# Fitting a nanobody to a YbjN domain

One isoleucine of the target, lying in a helix near the end of the chain, meets three side chains of the starting nanobody and offers its backbone for a hydrogen bond. The target is a YbjN domain-containing protein from a Planctomycetota bacterium, and the site is largely helical. Every structure and binding outcome here comes from computation rather than experiment.

Target sequence: MDIDTLINDLAREREWNLLYLRDEDSYRITMRTPGDRFQDVYVSFRQDDEGSWVASIWSVVSDADDFDFSDPRELLRFNWRNIYGSLALRGEQVVLLQNQFAEEANWNEVGRAIHSIGLNADSMEKGIYGDRDEN

Starting nanobody (VHH): QVQLVESGGGLVQAGGSLRLSCGASGTISINSVMGWYRQASGKQRELVASILDNVLTFYADSVKGRFTISRDNAKNTVYLQMNSLKPEDTAVYYCKANFFDGANHEEYWGQGTQVTVSS

Here is the predicted structure of the unmutated complex.
């Protein structure tokens, strides 16, 4: 599977801006979201021990320092109910994260996942801060 | 459609407390961020506090330590407890809902409730 070709084709078809981040070995996708906003979505690919490709797809929702994490059980219950990804910590950031198998046969579904993660992270961010696009 | 109705506003002396409620009708409850905004006469509307589901809260610097947002999903209601009120807190307070469940990314606003803090 030629991931570089597939993700460049996907970005072109969906009119997303695509940048490869060499130091992180990841792709940054910038998409337009409702309200004249933009959202970055990050994607990395790795093979598991059986040679299957896995895509890790994430987008930033907030700075971790902005939240009070007083009851982690409520966070786990939220992740159970949420359809598009789960909240996770990545360094100092709260991200919406999804991991899934990536194959040529399901590549359109990878594109749907990237789009859904971006839209939902943007909506969460907009609701939380009420101000413009923090990420 | 979602309708948001605020209550609990009124006149209070500085140093006092008020509790605002925002009841929602329709299909609001799950996958949404609820927030309280305020607009003082002649000023732009500003965010006061927000809560993602009932797990993550954010506060404007001007109200941290004095205001507390909370949410009761069973009652489809969000609250703003306002303590140590100052004349500068005088404004119309609005409830807002932002959805993030799949294709529904709509925003809904309440009609507002007046809070007046006298010296």
């Amino acid at each position: 599977m030629d991931i570089d070709t597939l993700i460049n084709d996907l970005a072109r078809e969906r009119e997303w801006n695509l940048l490869y981040l060499r130091d992180e070995d990841s792709y940054r996708i910038t998409m337009r979201t409702p309200g004249d906003r933009f959202q970055d979505v990050y994607v990395s690919f790795r093979q598991d021990d059986e040679g299957s490709w896995v895509a890790s797809i994430w987008s930033v929702v907030s700075d971790a320092d902005d939240f009070d994490f007083s009851d982690p059980r409520e966070l786990l219950r939220f992740n159970w109910r949420n359809i598009y990804g789960s909240l996770a910590l990545r360094g100092e950031q709260v991200v919406l994260l999804q991991n899934q198998f990536a194959e040529e046969a399901n590549w359109n579904e990878v594109g749907r996942a990237i789009h859904s993660i971006g839209l939902n992270a943007d909506s969460m961010e907009k609701g939380i801060y009420g101000d413009r696009d923090e990420n | 459609q979602v309708q948001l109705v605020e209550s609990g506003g009124g006149l209070v002396q500085a140093g006092g407390s008020l509790r605002l409620s925002c009841g929602a009708s329709g299909t609001i409850s799950i996958n949404s961020v609820m927030g309280w905004y305020r607009q003082a006469s002649g000023k732009q509307r500003e965010l006061v506090a927000s809560i993602l589901d009932n797990v993550l809260t954010f506060y404007a610097d001007s109200v941290k330590g004095r205001f507390t947002i909370s949410r009761d999903n069973a009652k489809n209601t969000v609250y703003l407890q306002m303590n140590s009120l100052k004349p500068e807190d005088t404004a119309v307070y609005y409830c807002k809902a932002n959805f993030f469940d799949g294709a529904n990314h709509e925003e809904y606003w309440g009609q507002g409730t007046q809070v007046t803090v006298s010296s």

Residues are numbered sequentially along each chain, not by an antibody scheme. Each design makes two replacements in the binder and is compared with the working design, the best one so far.

## CDR2 and CDR3 on the helical face

On this prediction, Phe58His+His105Trp would make binding stronger. In CDR3, His105 touches the target's Leu119 and Asn120 and hydrogen-bonds to Ser123. The larger tryptophan spans the target's Pro34, Arg37, Leu119, Asp122, Ser123 and Lys126, hydrogen-bonding to Asp122. In CDR2, His58 keeps the phenylalanine's contacts with the target's Ile128 and Tyr129 but loses Asp66. The broad indole ring plausibly helps, although the two replacements cannot be separated. This becomes the working design.

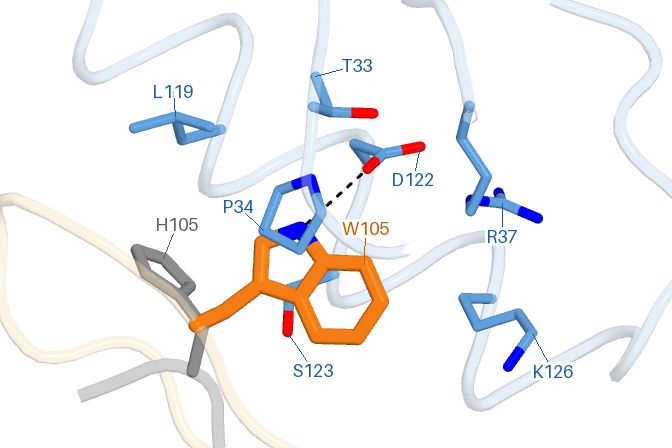
His105Trp beside the target's Pro34, Arg37, Leu119, Asp122 and Lys126, with the old side chain gray, the new one orange and target residues blue. Dashes in these pictures mark polar contacts in a single prediction; the description keeps to bonds found in a majority of the models.

If the working design is edited by Leu52Phe+His58Phe, it is predicted to bind much less strongly. Phe52 retains the leucine's contacts with the target's Phe78 and Met124 and adds Gly127, while Phe58 trades Tyr129 for Phe67. The pose shifts, and the binder's Val33 leaves the target's Gly127 and Ile128. The extra bulk may displace the binder, so the pair is dropped.

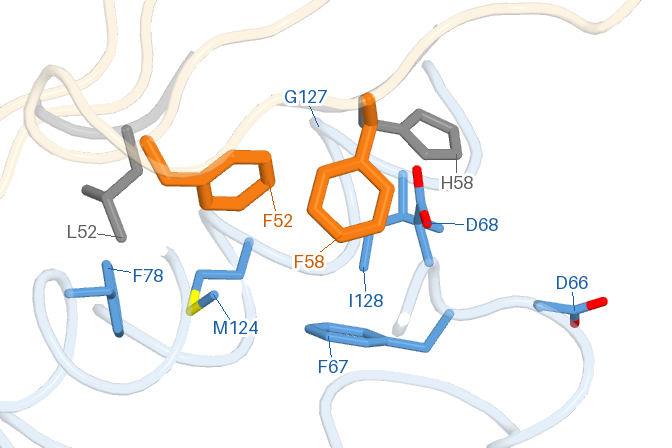
Leu52Phe+His58Phe near the target's Phe67, Phe78, Met124 and Ile128, with the old binder laid onto the new pose.

Here is the call for Asn98Arg+Gly102Asp: predicted binding is sharply down. Arg98 keeps the asparagine's hydrogen bond to the backbone of the target's Ser123, but brings a positive charge close to Lys126. Asp102 loses the glycine's backbone hydrogen bond to the target's Ser116, and the binder's Phe100 loses much of its packing. Charge repulsion and a less accommodating CDR3 backbone are both possible causes.

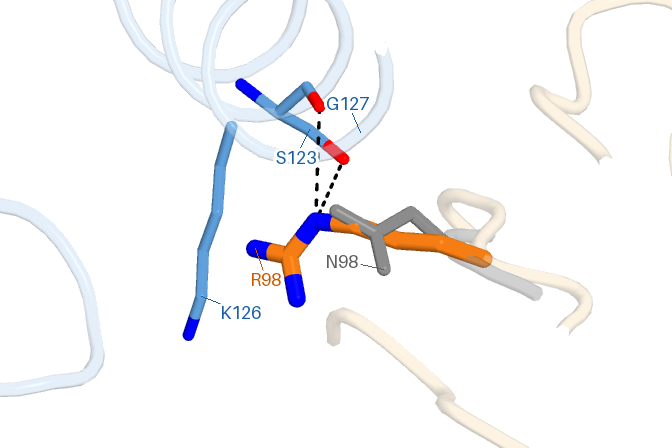
Asn98Arg beside the target's Ser123, Lys126 and Gly127.

On this prediction, Phe100Met+Trp105Ser would weaken binding. Phe100 lies against the target's Tyr84, Ser116, Leu119 and Asn120, whereas methionine reaches only Ser123. Ser105 keeps only the target's Pro34, and the salt bridge from the binder's Glu107 to the target's Lys126 disappears. Removing two rings probably leaves this helix poorly covered.

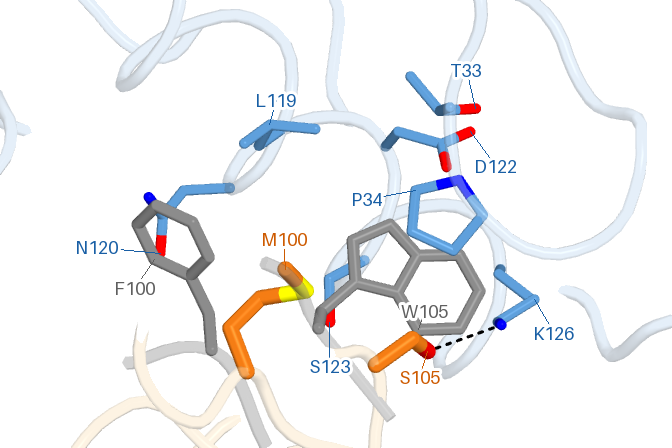
Phe100Met+Trp105Ser near the target's Pro34, Leu119, Asn120 and Ser123.

## Around the target's Ile128 and Ser123

With Ser50Thr+Thr57His, the binder is expected to hold the target less strongly. Threonine preserves Ser50's packing against the target's Ile128 and its hydrogen bond to that residue's backbone. Position 57 only grazes the target near Asp66, before and after. Elsewhere, the binder's Val33 loses the target's Met124, and its Asn98 loses the bond to Ser123. The local contacts do not explain the decline.

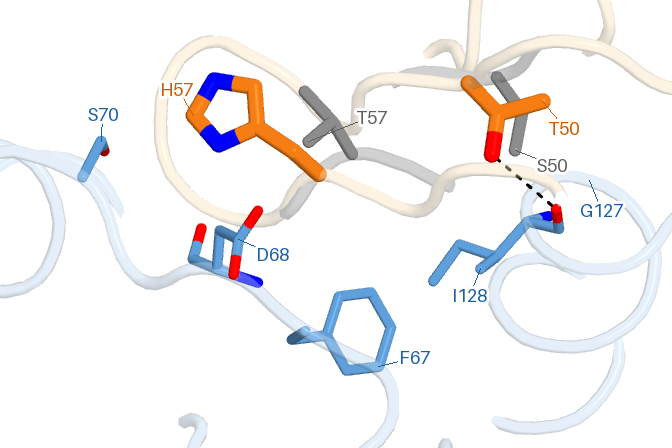
Ser50Thr+Thr57His near the target's Phe67, Asp68 and Ile128.

For Leu56Asn+Asn98Ser, the call is that predicted binding falls steeply. No reliable pose emerges, so only the old contacts can guide us. Leu56 sits against the target's Phe67 and Ile128, greasy neighbours that probably suit an amide poorly. The shorter serine may also miss Asn98's bond to the target's Ser123.

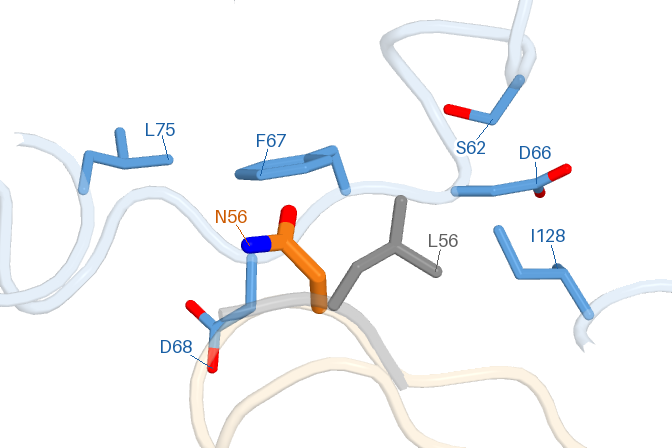
Leu56Asn near the target's Phe67, Leu75 and Ile128, with the variant laid onto the earlier design's pose.

On this prediction, His58Gly+Glu107Lys would make binding far weaker. Again the model cannot place the binder with confidence. Glycine removes the ring that rests on the target's Ile128 and Tyr129, while lysine puts a like charge where Glu107 pairs with the target's Lys126. Either change could be costly.

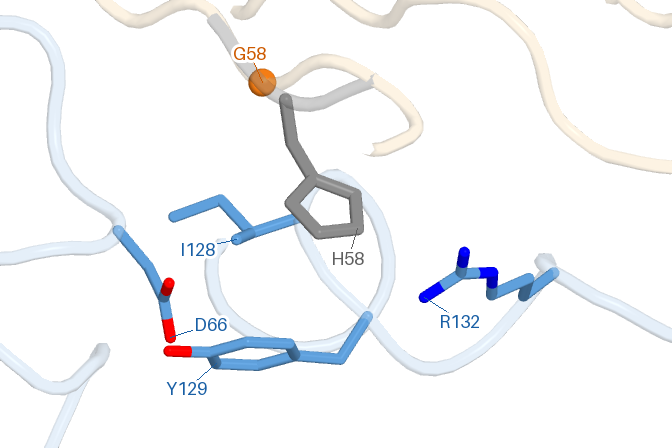
His58Gly near the target's Ile128 and Tyr129.

If Asn31Ser+Asn98Thr is introduced, the binder is predicted to bind more strongly. In CDR1, Ser31 gives up the asparagine's contacts with the target's Phe78 and Asn82, including a hydrogen bond. Thr98 packs against the target's Ser123 instead of bonding to its backbone. The binder's Leu56 gains the target's Asp66, and CDR3 exchanges a backbone bond to Ser116 for one to His115. The contacts offer no clear cause, though the loop may settle better. Both replacements join the working design.

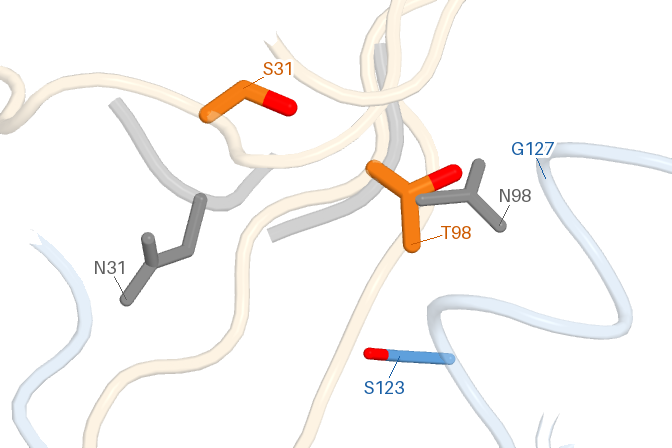
Asn31Ser+Asn98Thr with the target's Ser123 and Gly127, the old binder laid onto the new pose.

## The CDR2 loop and its base

The call for Asp53Gln+Val55Leu is a large drop in predicted binding. The model finds no dependable pose. Asp53 touches the target's Phe78 and forms a salt bridge with Arg81, which neutral glutamine cannot reproduce. Val55 fits among the target's Phe67, Glu74, Leu75 and Phe78, where leucine may be too long.

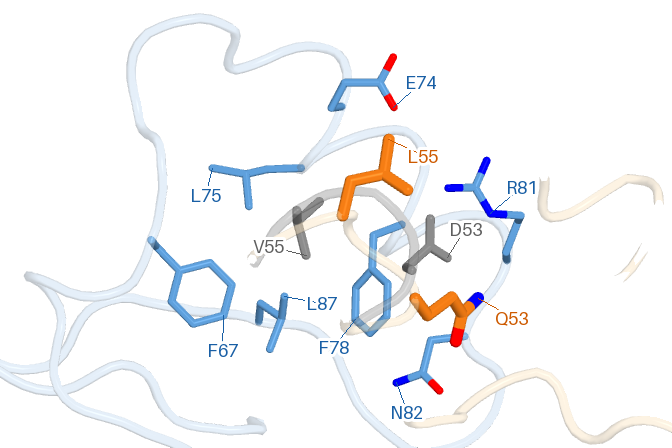
Asp53Gln+Val55Leu near the target's Phe67, Leu75, Phe78 and Arg81, with the variant laid onto the earlier design's pose.

On this prediction, Ser32Asp+Ser50Leu would greatly weaken binding. The binder's placement becomes uncertain. Ser32 has no lasting contact to lose, though adding a charge could still matter. Leucine at 50 lacks the hydroxyl that bonds to the backbone of the target's Ile128, and it needs more room.

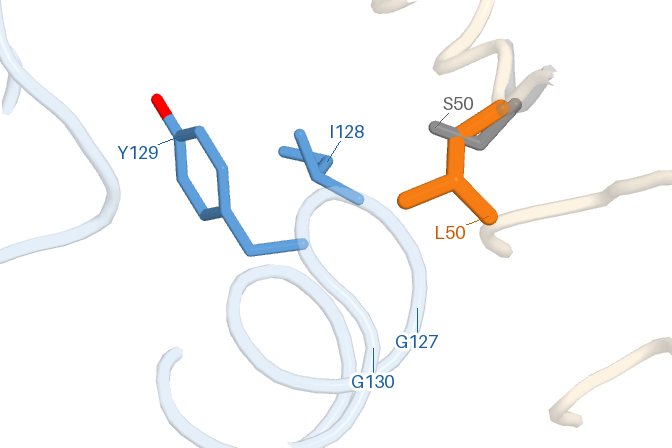
Ser50Leu near the target's Gly127, Ile128 and Tyr129, with the variant laid onto the earlier design's pose.

Edited by Ser50Met+Phe100Asn, the binder is expected to bind far less strongly. This pose is also unresolved. Methionine likewise removes the hydroxyl at 50, while asparagine replaces the ring lying on the target's Tyr84 and Leu119 with a small polar group. Both are plausible liabilities.

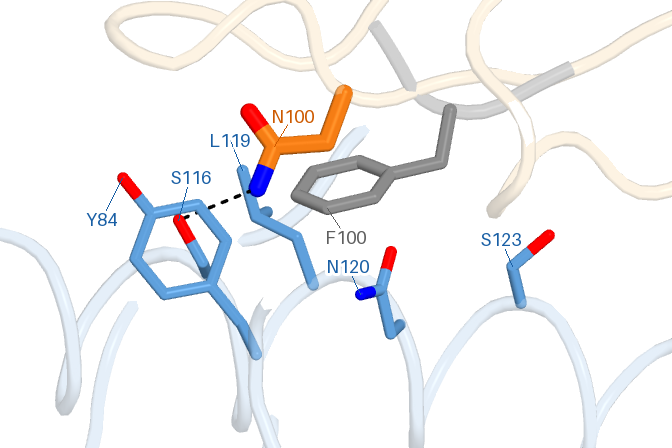
Phe100Asn near the target's Tyr84, Ser116, Leu119 and Asn120.

## CDR3 from the target's His115 to Lys126

Here is the call for Phe99Ile+Ala103Tyr: predicted binding is up. Neither residue at 99 makes a persistent target contact. Tyr103 keeps the alanine's backbone hydrogen bond to the target's His115 and adds packing against it, and the binder's Ile30 gains the target's Asn82. The new ring is a reasonable explanation, but Ile99 could act through loop shape. The pair is carried forward.

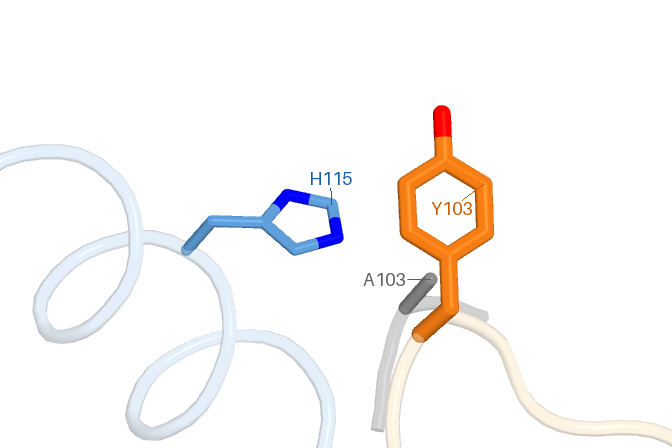
Ala103Tyr beside the target's His115.

On this prediction, Asn54Leu+Trp105His would make binding much weaker. Leu54 reaches the target's Glu74, where the asparagine has no stable contact. His105, however, exchanges the tryptophan's wide footprint for packing and a hydrogen bond at the target's Ser123 alone. The binder's Tyr103 also loses its bond to the target's His115, suggesting that the large ring helps position the loop.

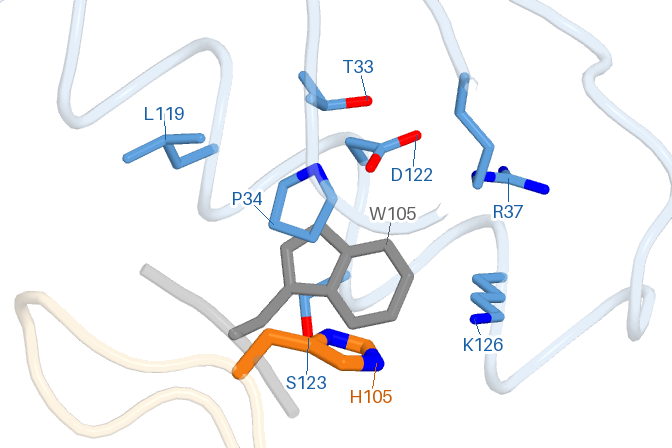
Trp105His near the target's Pro34, Arg37, Asp122 and Ser123.

If the working design takes His58Val+Trp105Tyr, it is predicted to bind less strongly. Val58 still touches the target's Ile128 and Tyr129. Tyr105 preserves much of the tryptophan's packing and the hydrogen bond to the target's Asp122, but misses Arg37 and Lys126. A single ring seems to cover this patch incompletely.

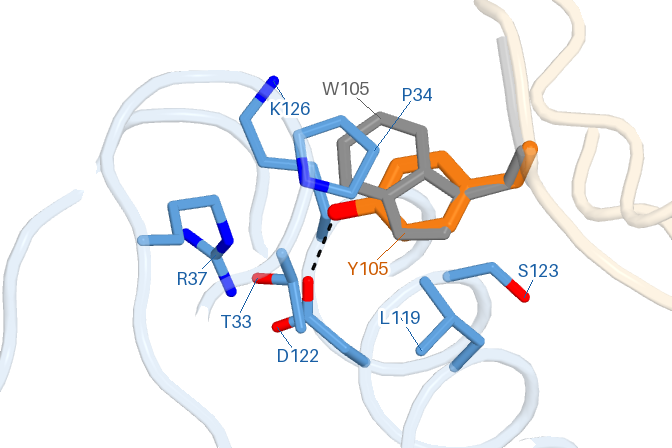
Trp105Tyr near the target's Arg37, Leu119, Asp122 and Lys126.

For Val55Ile+Trp105His, predicted binding is well down. Ile55 retains the valine's packing and its backbone hydrogen bond with the target's Asp68, and adds Phe78. His105 again contacts only the target's Ser123. Both designs that restore this histidine fare very poorly, which points toward position 105 without clearing their other replacements.

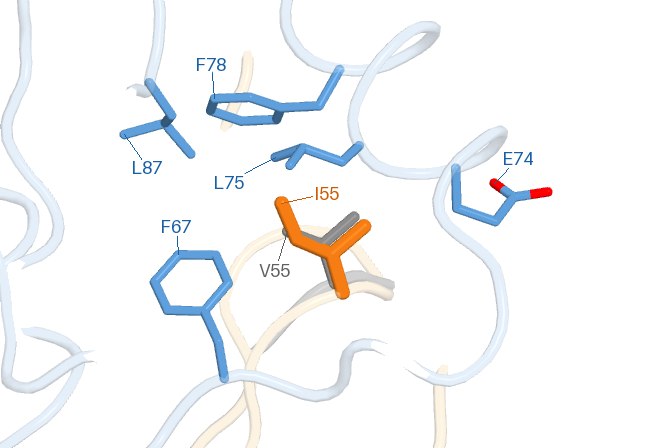
Val55Ile among the target's Phe67, Glu74, Leu75 and Phe78.

On this prediction, Thr98Ala+Tyr103Thr would reduce binding greatly. Thr98 packs against the target's Ser123 and Gly127, which alanine scarcely reaches. Thr103 merely brushes the target's His115 and Leu119, losing the tyrosine's packing and backbone bond. Shrinking both side chains probably loosens CDR3 at two points.

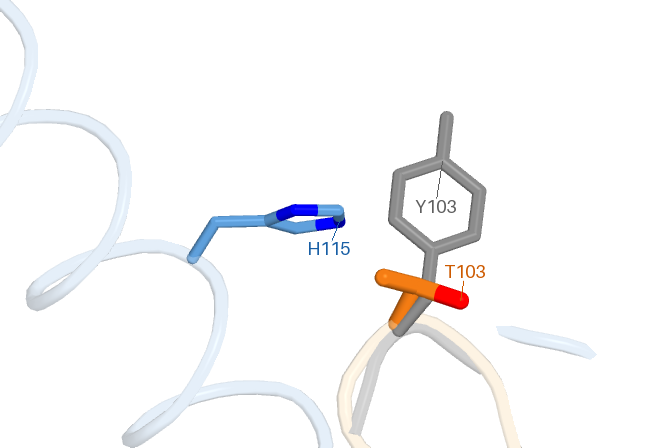
Tyr103Thr beside the target's His115.

With Tyr103Ala+Trp105Tyr, the binder is expected to bind less strongly. Ala103 gives up the packing and hydrogen bond at the target's His115, and Tyr105 once more falls short of Arg37 and Lys126. The binder's Thr98 also loses the target's Gly127. The decline is consistent with this surface favouring larger rings.

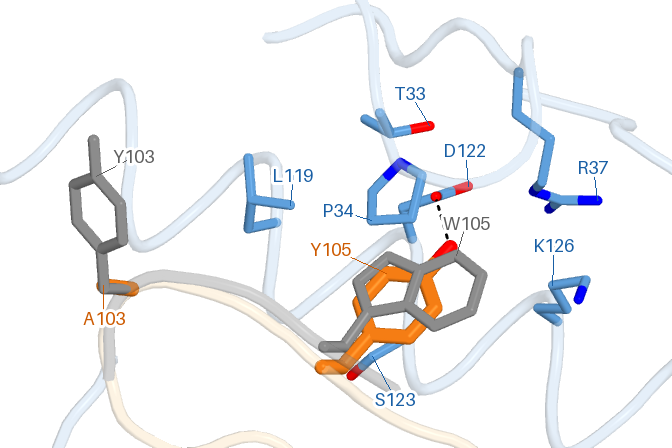
Tyr103Ala+Trp105Tyr with the target's Pro34, Arg37, Asp122 and Lys126.

## What the target asks of a binder

The best design carries Asn31Ser+Phe58His+Asn98Thr+Phe99Ile+Ala103Tyr+His105Trp. It is predicted to bind far better than the starting nanobody, with a confidently modelled interface.

Final sequence: QVQLVESGGGLVQAGGSLRLSCGASGTISISSVMGWYRQASGKQRELVASILDNVLTHYADSVKGRFTISRDNAKNTVYLQMNSLKPEDTAVYYCKATIFDGYNWEEYWGQGTQVTVSS

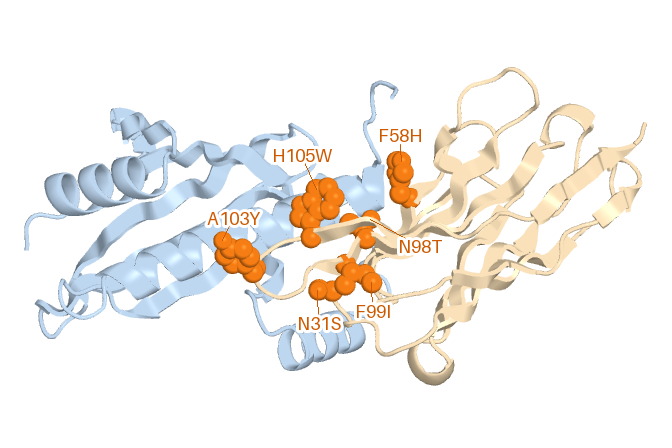
The final complex, with the target pale blue, the binder pale orange and side chains that differ from the start as orange spheres.

Because every replacement comes with a partner, preferences at single positions remain inferences. In CDR3, the predictions favour aromatic coverage: Trp105 across the target's Pro34, Arg37 and the helix around Asp122, Phe100 against Tyr84 and Leu119, and Tyr103 against His115. Compact Thr98 suits the target's Ser123 and Gly127, and acidic Glu107 complements its Lys126.

In CDR2, they favour keeping the existing fit. Small, polar Ser50 bonds to the backbone of the target's Ile128, and His58 rests on Ile128 and Tyr129. The binder's Leu52, Val55 and Leu56, joined by Val33 from CDR1, supply aliphatic packing against the target's Phe67, Leu75, Phe78, Met124 and Ile128. Acidic Asp53 pairs with the target's Arg81.

The predictions argue against smaller residues at binder positions 100, 103 and 105, added bulk at 50 or 52, a polar residue at 56, and further positive charge near the target's Lys126.